Mutational analysis of a nanobody designed against an eL8-family protein

The target is a ribosomal protein eL8/eL30/eS12/Gadd45 domain-containing protein from the FCB group.

Target sequence: MALLGIARRAGAVASGTGSTRRALKEGRARLVLFAQDASETQRDKVMKLLVHGRTPRAIVGTREALGLAVGSAPVSAVAVTDKELAKELIARLAVKSAIPVANGSRR

Starting nanobody, numbered sequentially along the chain: QVQLVETGGGSVQAGDSLTLSCAASERNLSDYVMGWYRQVPGKEREPVAALVVSSGTANYADSVEGRFTISRDNAKNTMYLRMSSLKPEDTAVYYCAANDLSASDLSKPYWGQGTQVTVSS

All structures and binding outcomes described here are computed predictions, not measurements.

The first mutant, Asp31→Ser in CDR1 with Leu101→Val in CDR3, is predicted to be damaging. In the starting design, Asp31 forms salt bridges with target Lys83 and Lys87, although it lies near target Glu84, and Leu101 rests against target Lys87 and Ile90. The mutant cannot be placed reliably, so lost charge and reduced bulk are both possible causes.

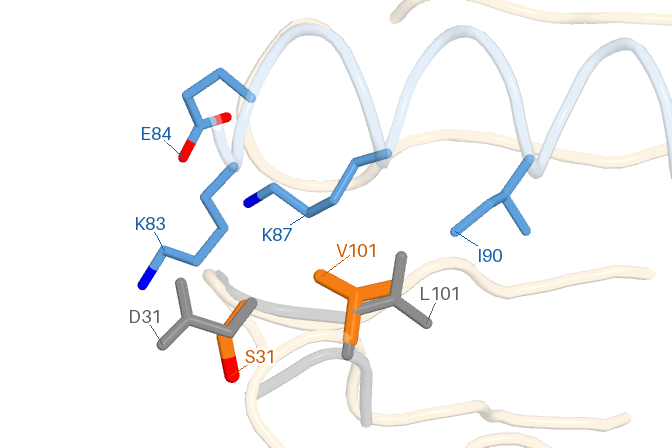
Asp31→Ser and Leu101→Val overlaid on the earlier pose, with old side chains gray, new ones orange, and target Lys83, Glu84, Lys87 and Ile90 blue. Here and below, any dashes link polar atoms that lie close in one sampled model; some don't hold up in repeat predictions, and the text doesn't count them.

Combining Ser30→Asp, Ser55→Ala and Asp105→Ser is also predicted to be damaging. This removes the Ser55 hydroxyl that bonds to target Glu88 and shortens a side chain lying against target Arg54, but no dependable model of the complex emerges.

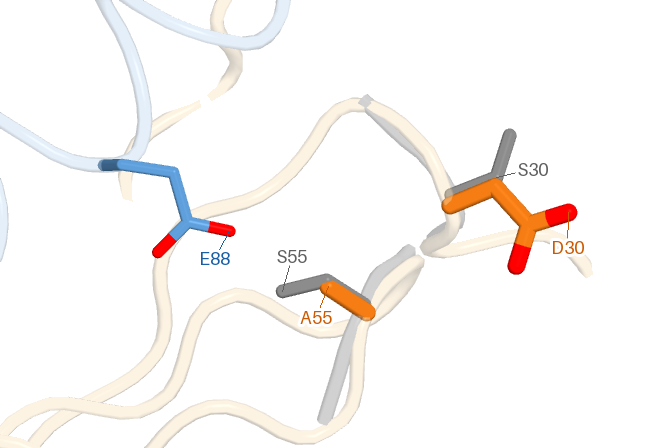
Ser30→Asp and Ser55→Ala overlaid on the earlier pose, with target Glu88.

Leu101→Thr, Ala103→Ser and Lys108→Leu together are predicted to be advantageous, and this mutant becomes the parent for further changes. Thr101 preserves the packing against target Lys87 and Ile90 while adding a hydroxyl. Ser103 has no stable partner and Leu108 only grazes target Arg106, so the contacts do not explain the gain.

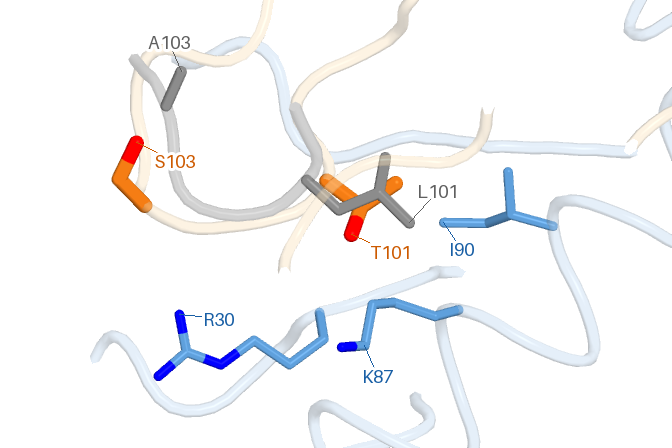
Leu101→Thr and Ala103→Ser, with target Arg30, Lys87 and Ile90.

Ser103→Leu with Leu108→Met is predicted to be damaging. Leu103 merely brushes target Arg54 and Pro56, and Met108 target Ala94. Meanwhile, binder Leu106 loses its packing against target Pro56, suggesting a disturbed CDR3 loop.

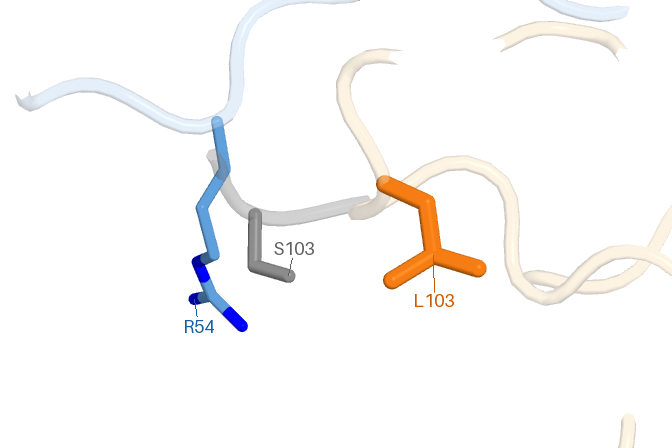
Ser103→Leu beside target Arg54, with the parent overlaid on the mutant pose.

The single mutation Asp105→Ile is predicted to be severely damaging. Asp105 has no persistent target contact in this parent, yet the mutant cannot be positioned with confidence. The aspartate may support the loop's shape or suit an exposed site better than a branched hydrophobic residue.

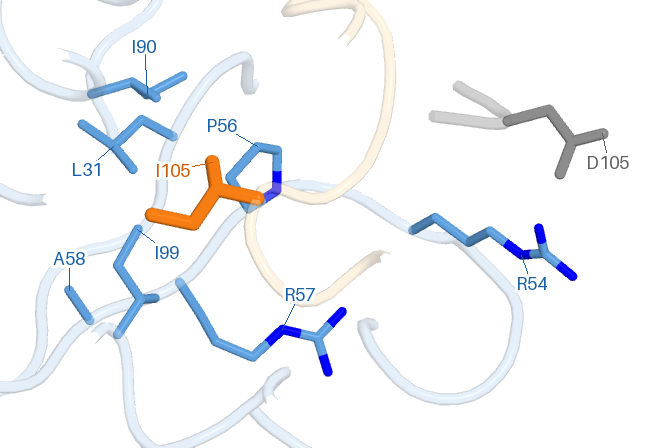
Asp105→Ile overlaid on the parent pose, near target Arg54, Pro56, Arg57 and Ile90.

Asn99→Ile is predicted to be strongly advantageous and is carried forward. The asparagine has no stable partner, whereas isoleucine lightly touches target Ile90 and Ala94. A nonpolar side chain plausibly suits this hydrophobic helix face, although such slight contact hardly explains so large a gain. The hydrogen bonds from binder Ser55 and Thr57 to target Glu88 disappear, suggesting that they are dispensable.

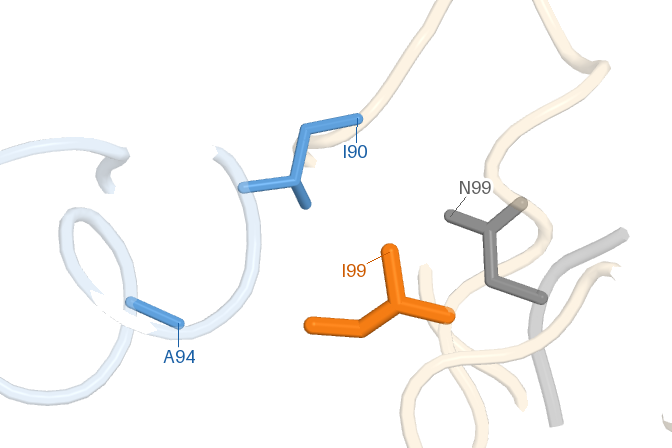
Asn99→Ile, with target Ile90 and Ala94.

A mutant carrying Ser102→Phe, Ser107→Asn and Leu108→Asp is predicted to be damaging. Phe102 adds packing against target Lys83, and the bonds to target Glu88 return. However, position 107 loses its backbone hydrogen bond with target Ala102, position 108 leaves target Arg106, and binder Pro109 and Trp111 release target Val101. A looser hold on the target's C-terminal tail probably outweighs the gains.

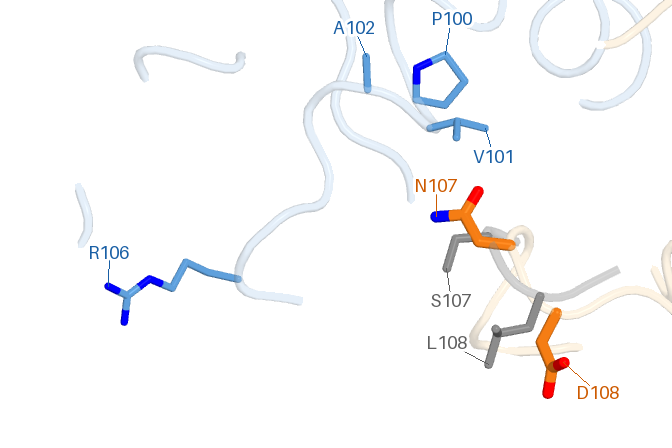
Ser107→Asn and Leu108→Asp, with target Pro100, Val101, Ala102 and Arg106.

On its own, Ser30→Asp is predicted to be tolerated, with no benefit, and the parent is retained. Position 30 bonds to target Lys87 through its backbone, which either residue can supply.

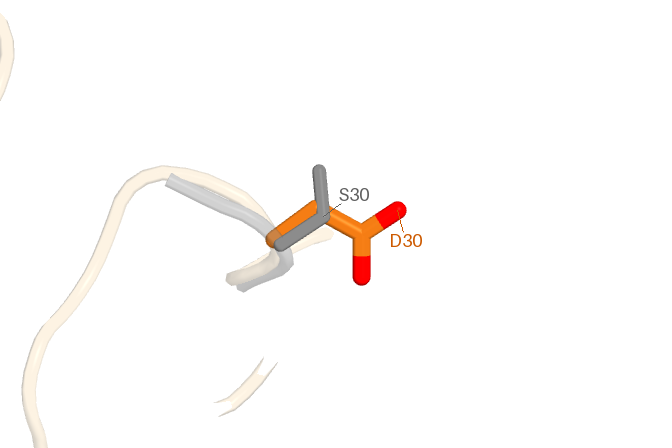
Ser30→Asp, with no target residue near enough to draw.

Ser104→Arg is likewise predicted to be tolerated and is not adopted. Arginine trades a backbone pairing with target Arg54 for hydrogen bonds to the backbone of target Val51 and Gly53. It lies against target Arg54 and Arg57, and repulsion from the latter may offset the added contacts.

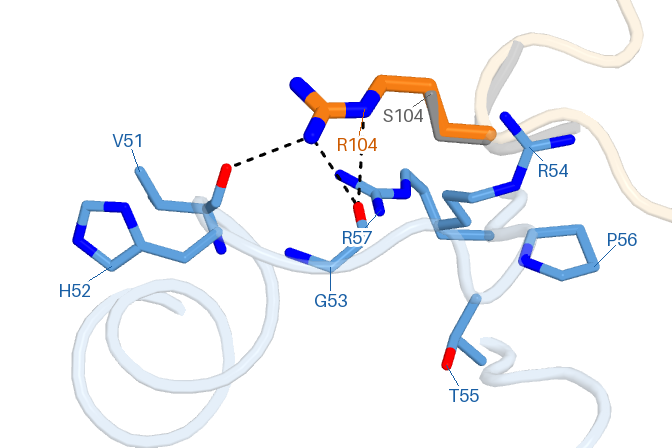
Ser104→Arg, with the target segment from Val51 to Arg57.

The prediction for Ser103→Asn is neutral, leaving the parent unchanged. Both small polar residues only skim target Arg54 and Pro56.

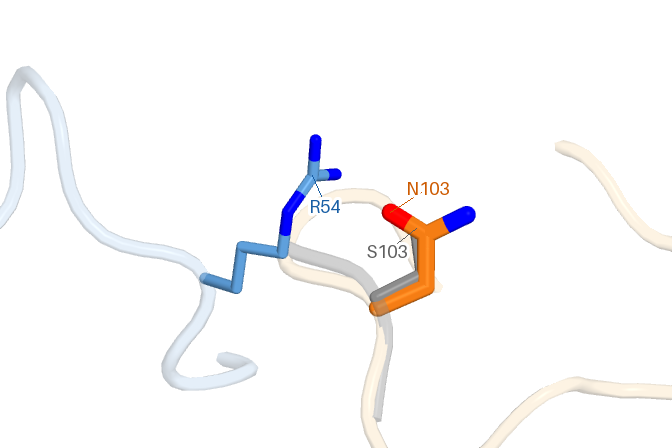
Ser103→Asn, with target Arg54.

Leu106→Asn is predicted to be severely damaging. Leucine sits in a hydrophobic patch formed by target Pro56, Ile90 and Ile99, whereas asparagine makes only a glancing contact with target Arg54. The backbone pairings of binder Ser104 with target Arg54 and binder Ser107 with target Ala102 also vanish, suggesting that Leu106 anchors the surrounding loop.

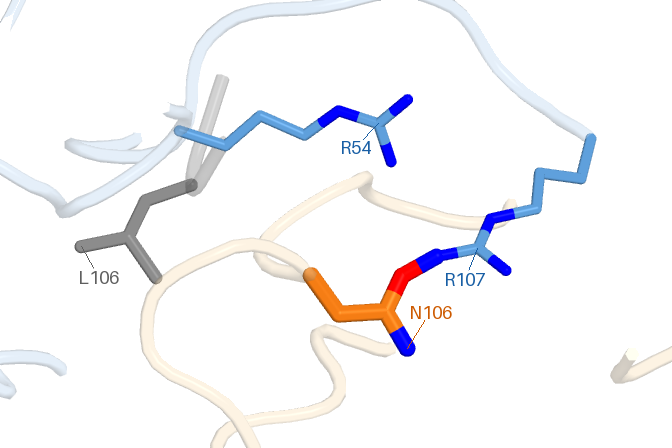
Leu106→Asn near target Arg54 and Arg107, with the parent overlaid on the mutant pose.

Together, Ser107→Leu and Pro109→Glu are predicted to be damaging. Both new side chains meet target Ala102, and binder Leu108 pairs with the backbone of target Pro100. In exchange, the backbone pairings with target Ala102 and Arg54 are lost, as is packing by framework Tyr37 and Pro47 against target Val101 and Ala94, respectively. The tail appears to shift into a less favorable alignment.

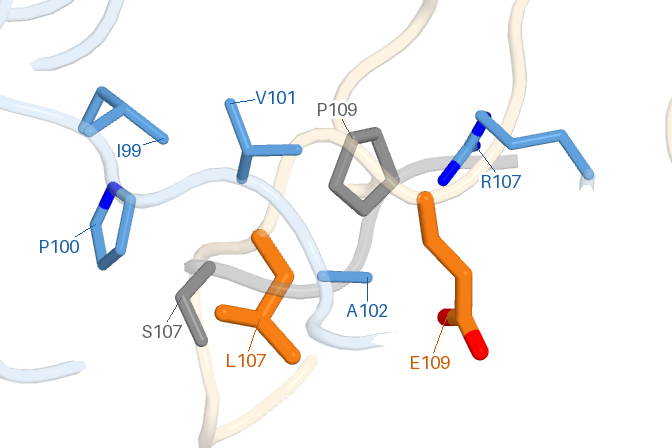
Ser107→Leu and Pro109→Glu, with target Ile99, Pro100, Val101 and Ala102.

Ser102→Asn with Ser104→Pro is predicted to be advantageous and gives the new parent. Asn102 keeps the backbone bond to target Arg54, and both it and Thr101 now hydrogen-bond to target Lys83, which gives up its salt bridge with binder Asp31. Pro104, lacking an amide hydrogen, loses the backbone pairing with target Arg54 but still rests against it. Framework Arg45 also gains packing against target Asn103. The new polar network may contribute, although neither mutation is tested alone.

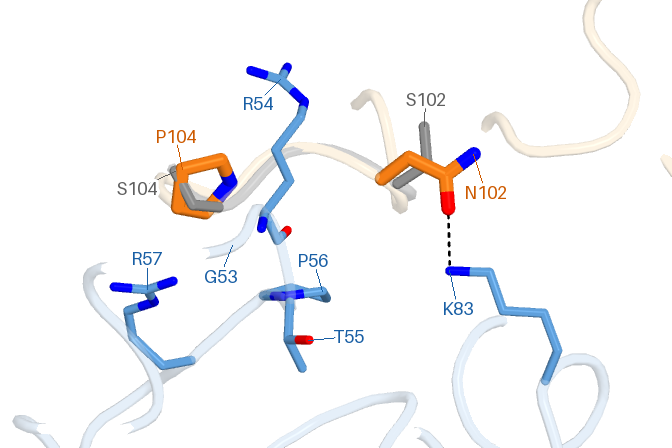
Ser102→Asn and Ser104→Pro, with target Gly53 to Arg57 and Lys83.

Shortening a side chain through Leu106→Ala is predicted to be highly damaging. Alanine reaches target Ile90 but not target Pro56 or Ile99, and binder Tyr37, Arg45 and Ser107 all lose contacts with the tail. Nonpolar character alone therefore seems insufficient without the bulk to span the patch.

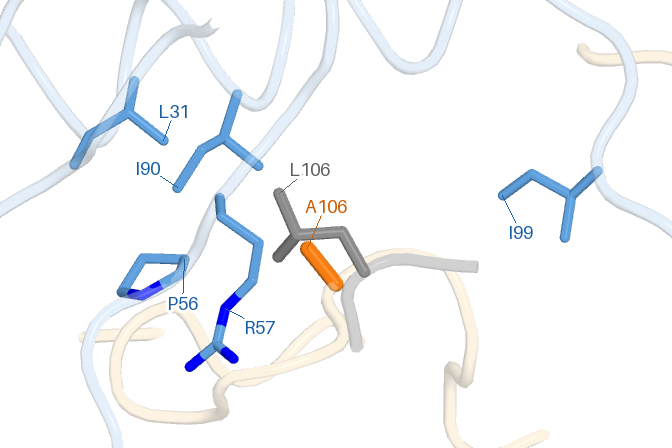
Leu106→Ala, with target Leu31, Pro56, Ile90 and Ile99.

The pair Ile99→Tyr and Pro104→Ala is predicted to be damaging. Tyr99 lies against target Ala94 and Val101, and Ala104 restores the backbone pairing with target Arg54. These added contacts do not account for the decline, though the aromatic ring may be too bulky for its site.

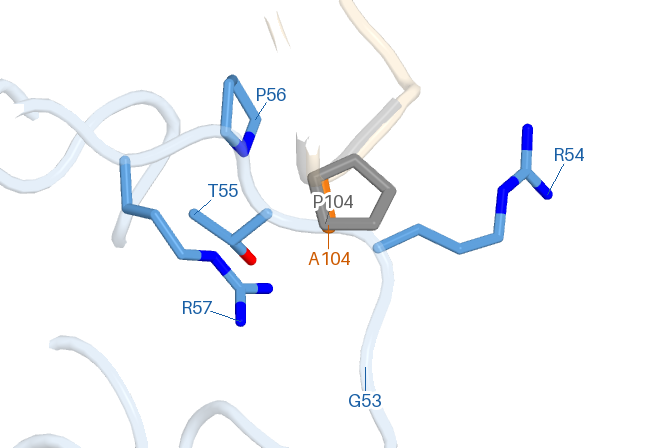
Pro104→Ala, with target Gly53 to Arg57.

Introducing Ser103→Asn, Leu108→Thr and Pro109→Ile is predicted to be damaging as well. Asn103 stays peripheral and Ile109 maintains contact with target Val101, but Thr108 no longer engages target Arg106, and binder Ser107 loses its bond to target Ala102. Because an earlier parent tolerates Asn103, the other two mutations are the likelier causes.

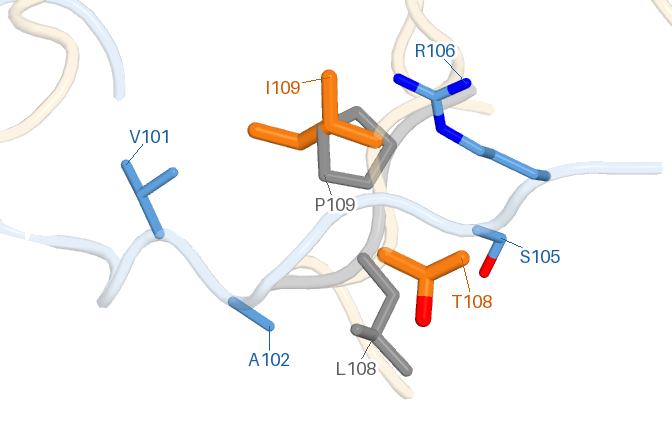
Leu108→Thr and Pro109→Ile, with target Val101, Ala102, Ser105 and Arg106.

The reversion Thr101→Leu is predicted to be severely damaging. Leucine packs more broadly, against target Lys83, Ala86, Lys87 and Ile90, but the hydrogen bonds from binder positions 101 and 102 to target Lys83 are lost. That lysine pairs with binder Asp31 again. The polar network thus appears more valuable than the extra packing and restored salt bridge.

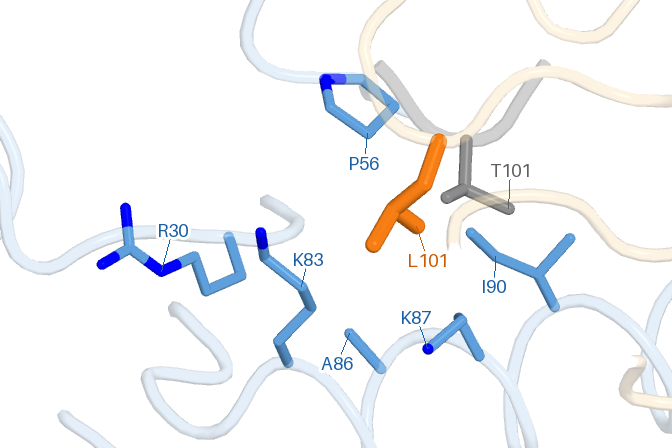
Thr101→Leu, with target Lys83, Ala86, Lys87 and Ile90.

Tested alone, Pro104→Ala is predicted to be tolerated, and the parent keeps its proline. Alanine gains a backbone bond to target Arg54 as binder Asn102 loses one. Proline therefore seems inessential, which points to Tyr99 as the liability in the earlier double mutant.

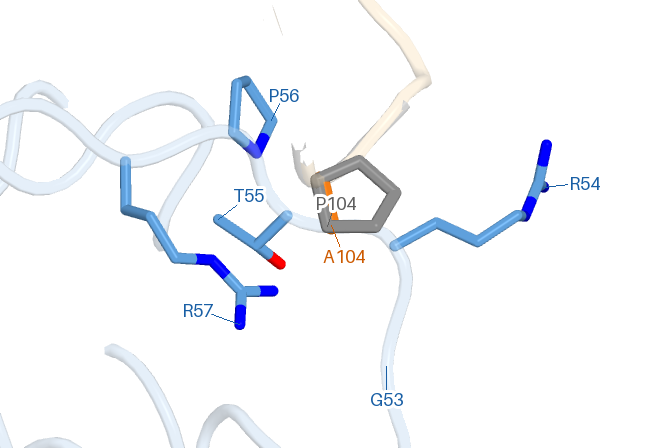
Pro104→Ala as a single mutation, with target Gly53 to Arg57.

Pro109→Thr is predicted to be damaging. Proline rests on target Val101, whereas threonine only grazes target Ala102, and framework Arg45 loses its packing against target Asn103. New backbone bonds from binder Pro104 to target Arg57 apparently do not compensate. The rigid ring may help to seat the tail.

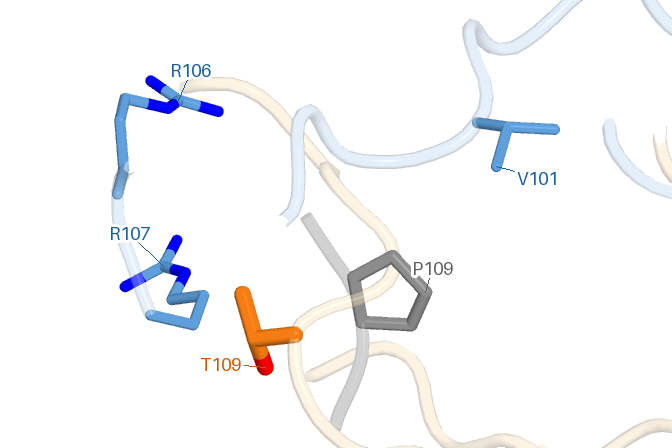
Pro109→Thr, with target Val101, Arg106 and Arg107.

The best design overall carries Asn99→Ile, Leu101→Thr, Ser102→Asn, Ala103→Ser, Ser104→Pro and Lys108→Leu, all in CDR3, and is predicted to bind far better than the starting nanobody.

Final sequence: QVQLVETGGGSVQAGDSLTLSCAASERNLSDYVMGWYRQVPGKEREPVAALVVSSGTANYADSVEGRFTISRDNAKNTMYLRMSSLKPEDTAVYYCAAIDTNSPDLSLPYWGQGTQVTVSS

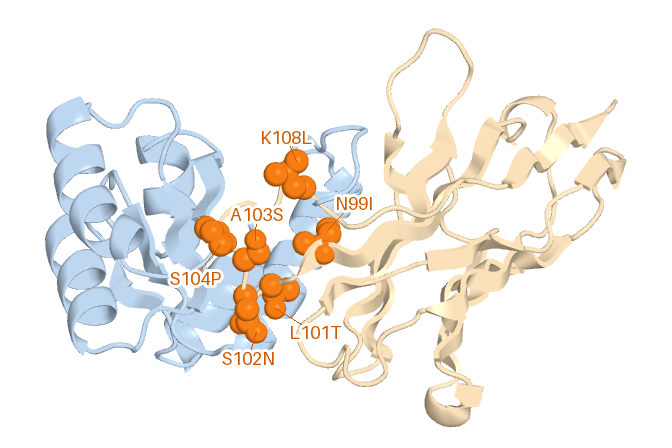
The whole final complex, with the target pale blue, the binder pale orange and side chains that differ from the start as orange spheres.

The predictions favor a binder that covers the target helix from Lys83 to Val95 while holding the target's Arg54 loop and C-terminal tail. In CDR3, this calls for a large aliphatic residue at 106 to span target Pro56, Ile90 and Ile99, isoleucine at 99 beside the hydrophobic helix face, and compact polar residues, Thr101 and Asn102, to hydrogen-bond with target Lys83. The tail is held by the binder's Ser107 backbone and nonpolar Leu108 and Pro109, supported by framework Tyr37, Arg45 and Trp111.

Binder positions 30 and 104 accept the single substitutions tried, and 103 accepts a small polar exchange. The predictions disfavor a small or polar residue at 106, leucine at 101, isoleucine in place of Asp105, probably tyrosine at 99, and changes at 107 to 109 that unseat the tail, even when they add contacts elsewhere.